# Mutating a nanobody against a Streptomyces MORN repeat variant

The target is a MORN repeat variant from Streptomyces: MTSPKRIDIDDPEVDMDGGGNLSYKGEPFTGEVAEYAGDSLISLDEYADGVLHGKSQEWHLNGTLSSAGRAKHGHPVGTWKQWHPNGSIASERVFAAAGRTMLSDRAWDENGNLTREWQRNTD

The starting nanobody, numbered sequentially along its chain: EVQLVESGGGLVQPGRSLTLSCAASGSTISLGKMGWYRQAPGKQRELVAAIALRSTTYADSVKGRFTISRDNAKNSIYLQMNSLRPEDTALYYCARLIFPNGFLAYWGQGTQVTVSS

The predicted pose of the binder on its target:
């Protein structure tokens, strides 16, 4: 178990199939997968056994956070937030702990005006 | 908010080629998982081609005729469509996929491709 803690998605030993399953040197990868635009980190995702599991983060080129949330076994869970390049909240989506159901979705423009709102009508 | 802008659609005769482009505008996003989808009148939206790193996937109906490609420097993906047929007529959408099943995806507005004599 001597795989690296973090790999670059552009590393030639990294591969990804159409289902998003990620391998490093032919083995399902466990660790962090980073993507860069030049020297700027633009994506950092945690994987377990080749599947997105843990934190998932993306950044705008200006260095501000653009997306953040968590995955469990390849599915979104909990609260997923996205931000405009000016740092204001752009969207907030909430997923069930089991990861199959979106419970709510809200979005805002760059001026903070609500532009989309939906909640699942259950219970 | 990430916006995807498709271009390159138009009216072409059967057998001709078109290149569709999709640029991410407004902010930078990861282009590791991107796809082209299409929707013909009266039909459901369907996958045409997807790219995940160096791995590409195609619908059976377009294999050998269409090629998806990525240019990270231009924050763009492309769909080269050769040997176009009337049944390729559809509104073509670019999508950024956070999850491969499209559970979290960003969609463009679409670009119309019409293949007719």
């Amino acid at each position: 178990m001597t795989s690296p803690k973090r790999i670059d998605i552009d590393d030639p030993e990294v591969d990804m199939d159409g289902g998003g399953n990620l391998s490093y040197k032919g083995e399902p990868f466990t660790g962090e997968v980073a993507e860069y635009a030049g020297d700027s980190l633009i994506s950092l995702d945690e994987y377990a056994d080749g599947v997105l599991h843990g934190k998932s983060q993306e950044w705008h080129l200006n260095g501000t956070l653009s997306s953040a949330g968590r995955a469990k076994h390849g599915h979104p869970v909990g609260t997923w937030k996205q931000w405009h390049p000016n740092g204001s909240i752009a969207s907030e989506r909430v997923f069930a702990a089991a990861g199959r159901t979106m419970l709510s979705d809200r979005a805002w423009d760059e001026n903070g005006n609500l532009t989309r709102e939906w909640q699942r009508n259950t219970d | 908010e990430v916006q995807l802008v498709e271009s390159g659609g138009g009216l072409v005769q059967p057998g001709r080629s078109l290149t569709l482009s999709c640029a991410a505008s407004g902010s930078t996003i990861s282009l590791g998982k991107m796809g082209w989808y299409r929707q013909a009148p009266g039909k459901q939206r369907e996958l045409v081609a997807a790219i995940a790193l160096r791995s590409t996937t195609y619908a059976d109906s377009v294999k050998g005729r269409f090629t998806i490609s990525r240019d990270n420097a231009k924050n763009s993906i492309y769909l080269q469509m050769n040997s176009l047929r009337p049944e390729d007529t559809a509104l073509y959408y670019c999508a950024r996929l956070i999850f491969p099943n499209g559970f979290l995806a960003y969609w463009g507005q679409g670009t119309q491709v019409t293949v007719s004599s």

All structures and changes in binding described here are predictions, and none has been measured.

## N101D

N101D, in CDR3, is predicted to be harmless, with no clear gain. The asparagine has no lasting partner on the target, whereas the aspartate forms a salt bridge with target R100. The new charge pair may only repay the cost of drawing both groups away from water. The starting design remains the running best.

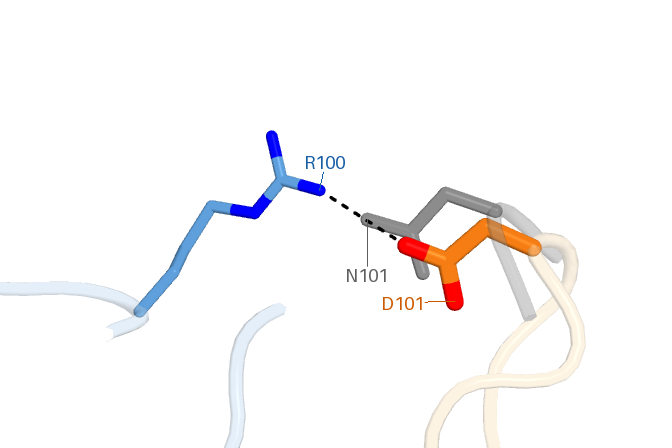
N101D beside target R100, with the old side chain in gray, the new one in orange and the target in blue. Here and below, any dashes link polar atoms that lie close in one sampled model; only those that persist from model to model count as bonds in the text.

## I98N+F99Y

This CDR3 double mutant is predicted to bind far more weakly. In the running best, I98 rests against target W80, and F99 sits among target L52, A71, G74, H75, P76 and W80. The mutant cannot be placed reliably, so its contacts are unknown. Both mutations bring polar groups to a largely nonpolar patch, which plausibly explains the loss.

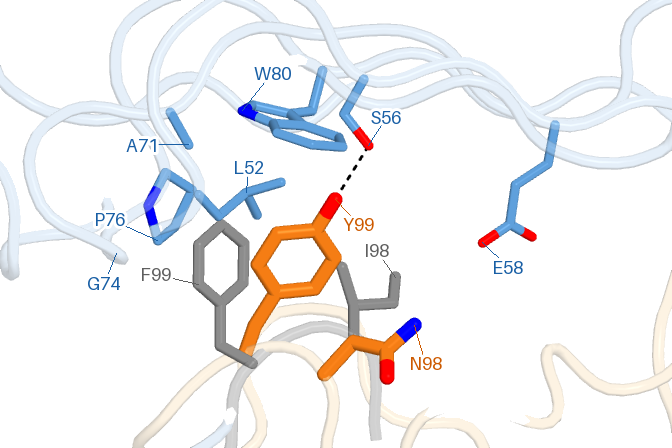
I98N+F99Y with target residues including L52, A71, P76 and W80.

## A52I+F103P

Pairing A52I in CDR2 with F103P in CDR3 leaves predicted binding about the same. The isoleucine touches target M16, as the alanine does. The proline gives up the phenylalanine's contacts with target P76 and R100, and binder E1, K33 and L104 lose contacts too. The ring at 103 therefore seems dispensable, unless the isoleucine compensates. The running best is unchanged.

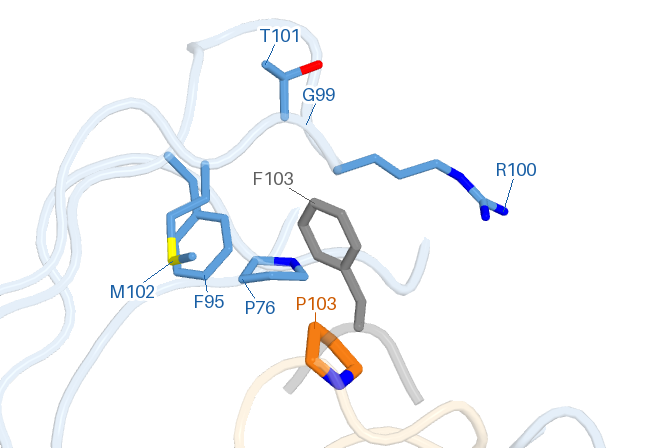
F103P with target residues including P76, F95 and R100.

## F99H

On its own, F99H is predicted to be harmful. Histidine keeps a flat ring at this CDR3 position, but it is smaller and more polar than phenylalanine. No dependable model of the complex emerges. A reasonable inference is that the pocket between target L52, P76 and W80 offers the ring nitrogens little in exchange for the water they lose.

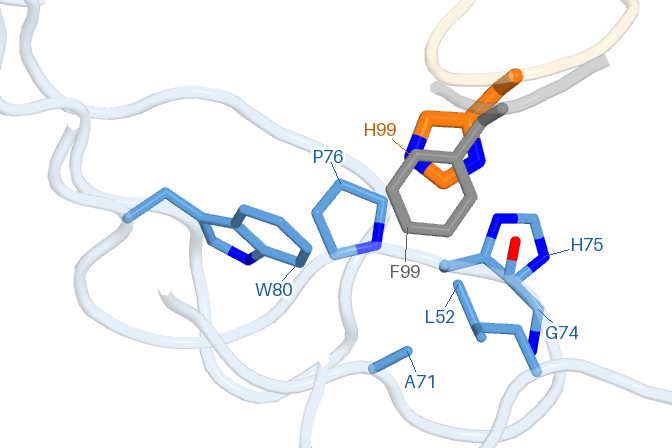
F99H laid onto the earlier design's pose, among target L52, A71, G74, H75, P76 and W80.

## P100H+Y106L

With P100H+Y106L in CDR3, the nanobody is predicted to bind more weakly. Binder P100 lies against target G19, while Y106 touches and hydrogen-bonds to target Q82. The mutant's placement is uncertain. Leucine cannot make that side-chain hydrogen bond, and histidine may fit poorly so close to the target backbone, so either mutation could be responsible.

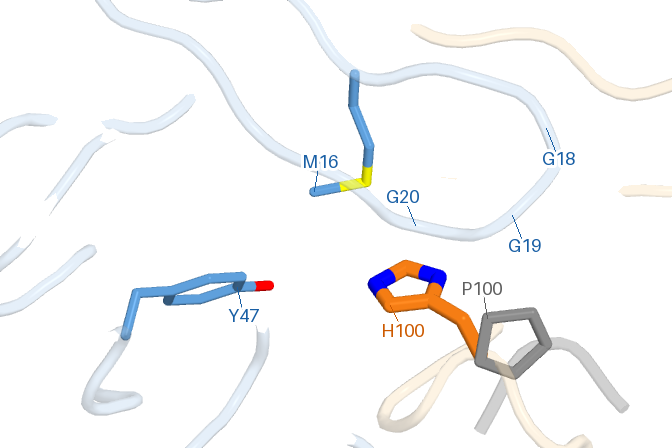
P100H with target M16, G18, G19, G20 and Y47.

## F99W

F99W is predicted to be very harmful. Tryptophan is aromatic like phenylalanine, but adds a second ring and a polar NH. The mutant has no trustworthy pose to inspect, though the pocket's lining suggests an explanation: beside target A71, G74 and P76, there is little flexible side chain that could move to make room.

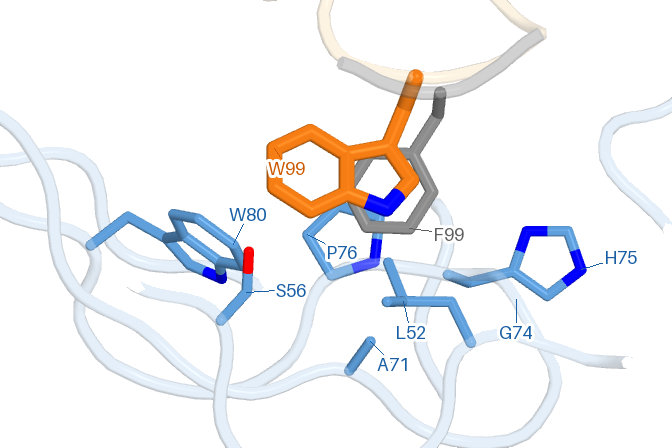
F99W with target residues including L52, A71, G74, P76 and W80.

## S27G

In CDR1, S27G is predicted to be harmless. The serine touches target H60 and hydrogen-bonds to it. Glycine does neither, although the backbone of binder E1 picks up a hydrogen bond to target E110. Either the bond to H60 is worth little or the new one offsets it. The mutation is not carried forward.

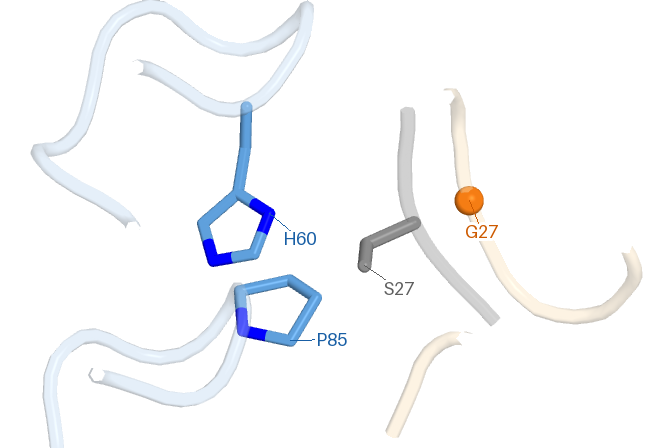
S27G with target H60 and P85.

## I98S

The I98S mutant is predicted to bind more weakly. Isoleucine gives CDR3 a branched hydrocarbon surface to lay against target W80, which a small, polar serine is unlikely to replace. That remains an inference because the mutant's binding mode is unresolved, but it agrees with the result for I98N+F99Y.

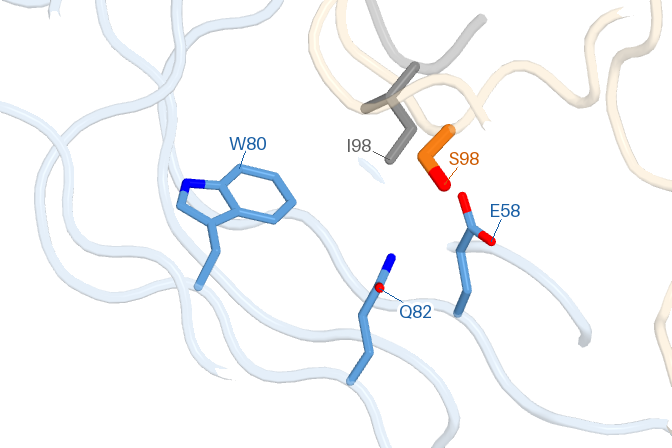
I98S with target E58, W80 and Q82.

## L53Y+R54W

These CDR2 mutations are predicted to be neutral together. Binder L53 contacts target I9, V14, D15 and M16, while the tyrosine meets I9, M16 and E35. Binder R54 hydrogen-bonds to the backbone of target V14, while the tryptophan only grazes I9 and D10. The nanobody shifts, and its K33, A52 and P100 lose contacts as I98 gains one with target Q82. This looks like an even trade between two arrangements, and the starting design stays.

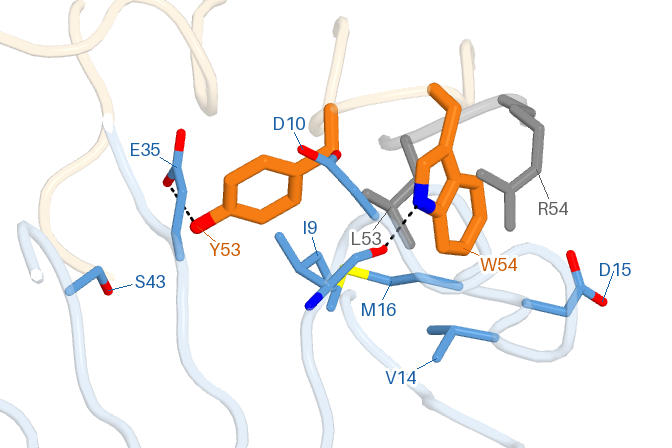
L53Y+R54W with target residues including I9, D10, V14, M16 and E35.

## F99W+F103M

Replacing both CDR3 phenylalanines through F99W+F103M is predicted to weaken binding greatly. Both original rings touch target P76, and the mutant yields no reliable contacts for comparison. Since F99W alone causes a large predicted loss, it could account for this one, which leaves little to be learned about methionine at 103.

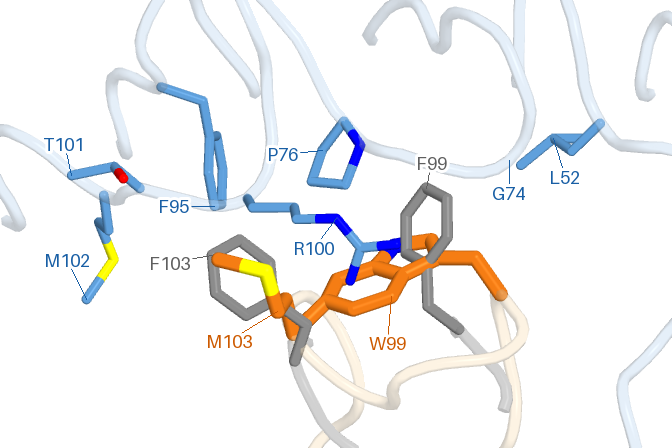
F99W+F103M with target residues including L52, P76, F95 and R100.

## A52I+P100V

Combining A52I in CDR2 with P100V in CDR3 is predicted to be helpful. The isoleucine keeps the contact with target M16 and adds G18, while the valine keeps target G19 and adds G20. Glycines leave their backbone accessible, so nonpolar side chains can lie close against this loop. That fit appears to outweigh losses elsewhere, including the hydrogen bond from binder Y106 to target Q82.

A52I brings no gain alongside F103P, which hints at a role for the valine, but neither mutation is tested alone. This mutant becomes the running best.

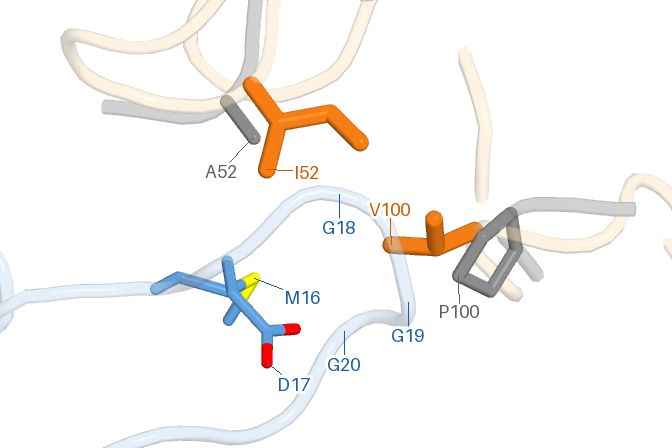
A52I+P100V with target M16, D17, G18, G19 and G20.

## F103Y+L104H

Added to the new running best, F103Y+L104H is predicted to be harmful. Binder F103 lies against target H75, P76 and R100, whereas the tyrosine moves to target R93 and F95 and hydrogen-bonds to R93. Binder L104 covers target W80, R93 and F95, but the histidine finds no stable contact. Losing the leucine's nonpolar packing probably costs more than the hydrogen bond returns, though the two CDR3 changes cannot be separated.

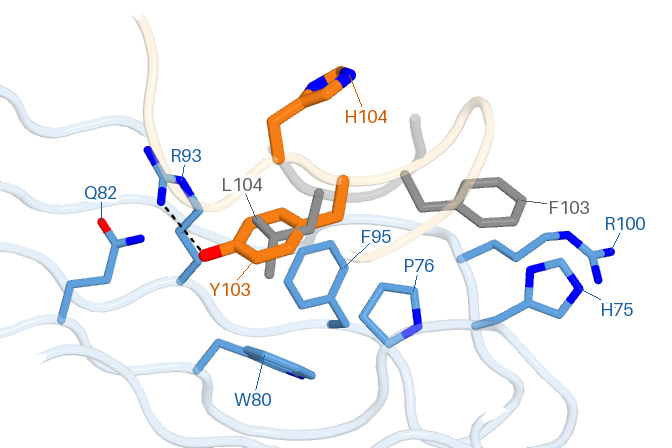
F103Y+L104H with target residues including P76, W80, R93 and F95.

## I52Y+S55T

The CDR2 mutant I52Y+S55T is predicted to bind far more tightly. The tyrosine extends the isoleucine's reach from target M16 and G18 to G19 and G20, as a flat ring can along a glycine-rich backbone. Binder S55 only brushes target M16 in the running best. Threonine hydrogen-bonds to that residue's backbone and leans on target D17, as the serine does in the starting design, and its branched side chain may steady this geometry.

Elsewhere, binder K33 gains a hydrogen bond to target Y47, and binder V100 loses touch with target G19. The credit belongs to the pair, and both mutations join the running best.

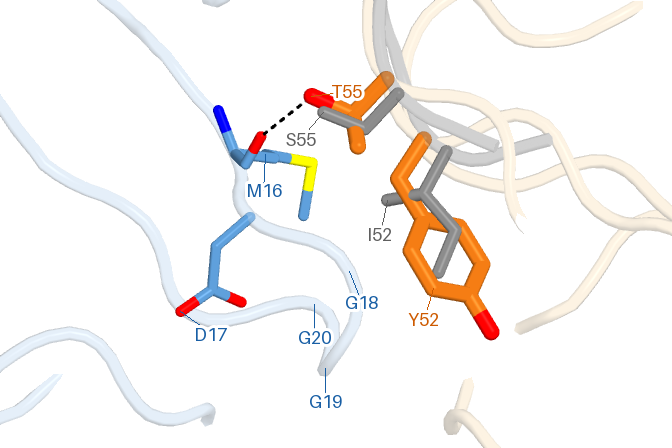
I52Y+S55T with the target segment from M16 to G20.

## F99S

A large predicted loss of binding follows from F99S in CDR3. The mutant cannot be positioned with confidence, but serine would presumably leave the pocket around target L52, A71 and W80 mostly empty. Smaller, larger and more polar replacements have now all fared poorly, suggesting that both the shape and the nonpolar character of phenylalanine matter.

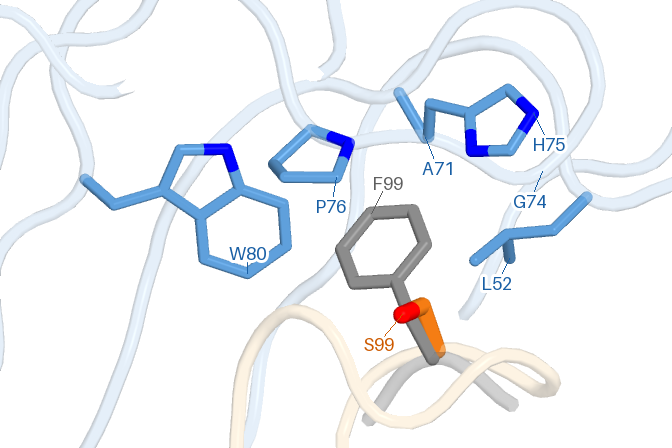
F99S with target L52, A71, G74, H75, P76 and W80.

## G32K

G32K, in CDR1, is predicted to be helpful. The glycine makes only glancing contact with target I9, M16 and E35. Lysine lays its chain against I9 and E35 and forms salt bridges with target D10 and E35, while binder L31 loses its contacts with I9 and D10. A hydrocarbon stem with a positive tip seems well matched to a nonpolar residue near two acids. G32K is carried into the running best.

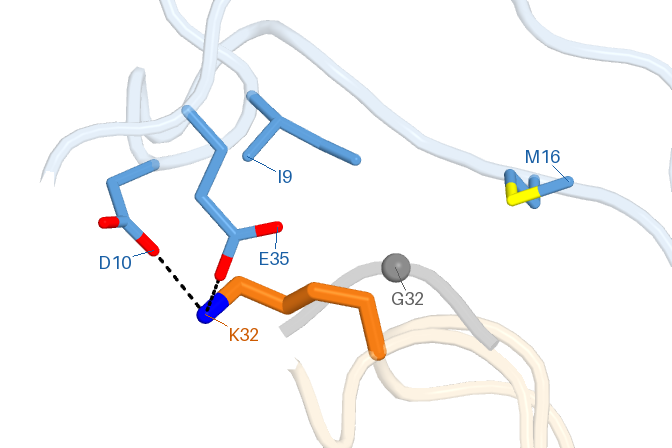
G32K with target I9, D10, M16 and E35.

## F103W+L104R

This CDR3 pair is predicted to bind more weakly than the running best. The tryptophan keeps target P76 but exchanges H75 and R100 for F95. The arginine holds none of the leucine's contacts with target W80, R93 and F95, and R93 may repel it. New salt bridges from binder E1 to target R93 and R116 do not rescue the mutant. As with histidine, a polar residue at 104 disengages, but again position 103 changes too.

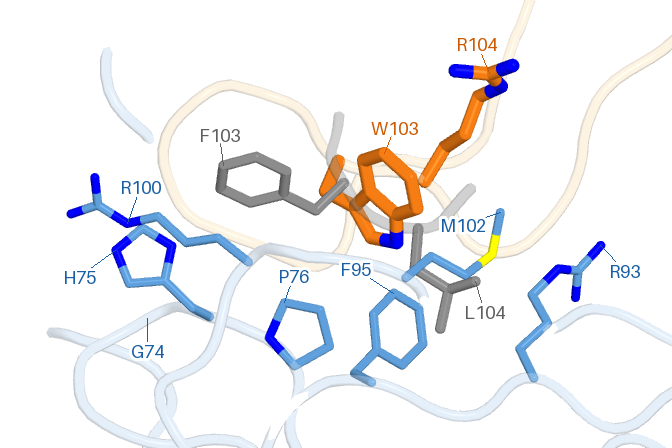
F103W+L104R with target residues including H75, P76, R93, F95 and R100.

## S27G+Y52W

Together, S27G in CDR1 and Y52W in CDR2 are predicted to be very harmful. The glycine removes only a faint contact with target H60. The tryptophan keeps target M16 but leaves G18 and G20 for L22. In CDR1, binder S30 loses its hydrogen bond to target E35, and binder T28 and K32 part from target L61 and I9, respectively.

S27G is predicted to be harmless in the starting design, so suspicion falls on a tryptophan too bulky for the glycine loop, although the background now differs. Neither mutation is kept.

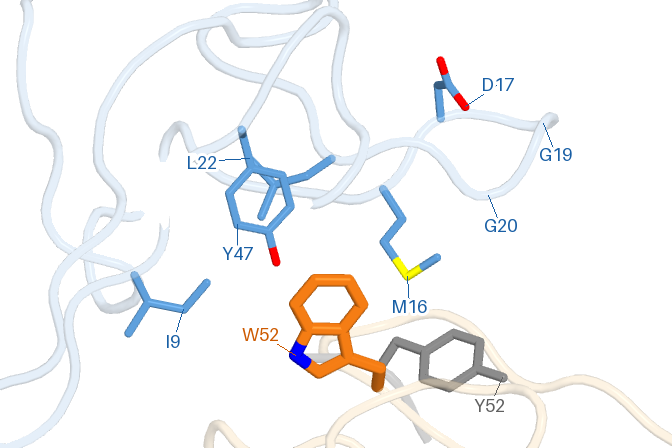
Y52W with target residues including M16, G19, G20 and L22.

## G32K+A52Y+S55T+P100V

The best design overall carries these four mutations relative to the start. It is predicted to bind far more tightly than the starting nanobody, and its interface is modelled with confidence.

Its sequence: EVQLVESGGGLVQPGRSLTLSCAASGSTISLKKMGWYRQAPGKQRELVAAIYLRTTTYADSVKGRFTISRDNAKNSIYLQMNSLRPEDTALYYCARLIFVNGFLAYWGQGTQVTVSS

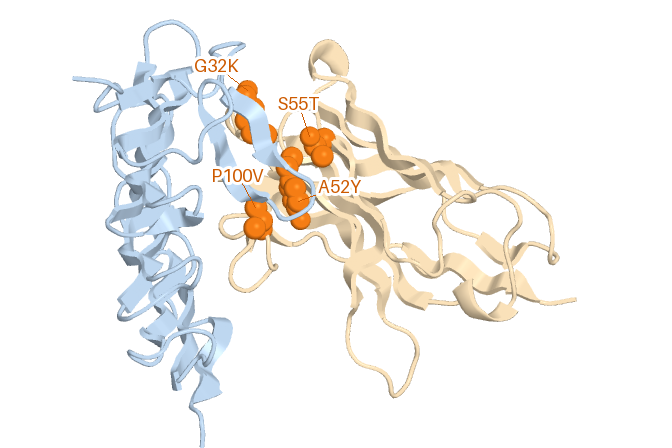
The whole final complex, with the target in pale blue, the binder in pale orange and the side chains that differ from the start as orange spheres.

## What this target wants from a binder

The predictions favor a nonpolar CDR3 around target W80. Phenylalanine at binder position 99 is the clearest requirement, supported by isoleucine at 98 and, on less direct evidence, leucine at 104.

Along the target segment from M16 to G20, they favor close contact with the backbone: tyrosine at binder position 52, a hydrogen-bonding threonine at 55 and a compact valine at 100, each supported only as part of a pair. Near target D10 and E35, they favor a long, positive lysine at binder position 32.

They argue against replacing binder F99, against polar side chains at 98 and probably 104, and probably against tryptophan at 52. Binder positions 27, 53, 54, 101 and perhaps 103 look more tolerant. An added contact does not guarantee a benefit: the salt bridge from binder position 101 leaves predicted binding about the same, while lysine at 32, which combines charge pairing with packing, improves it.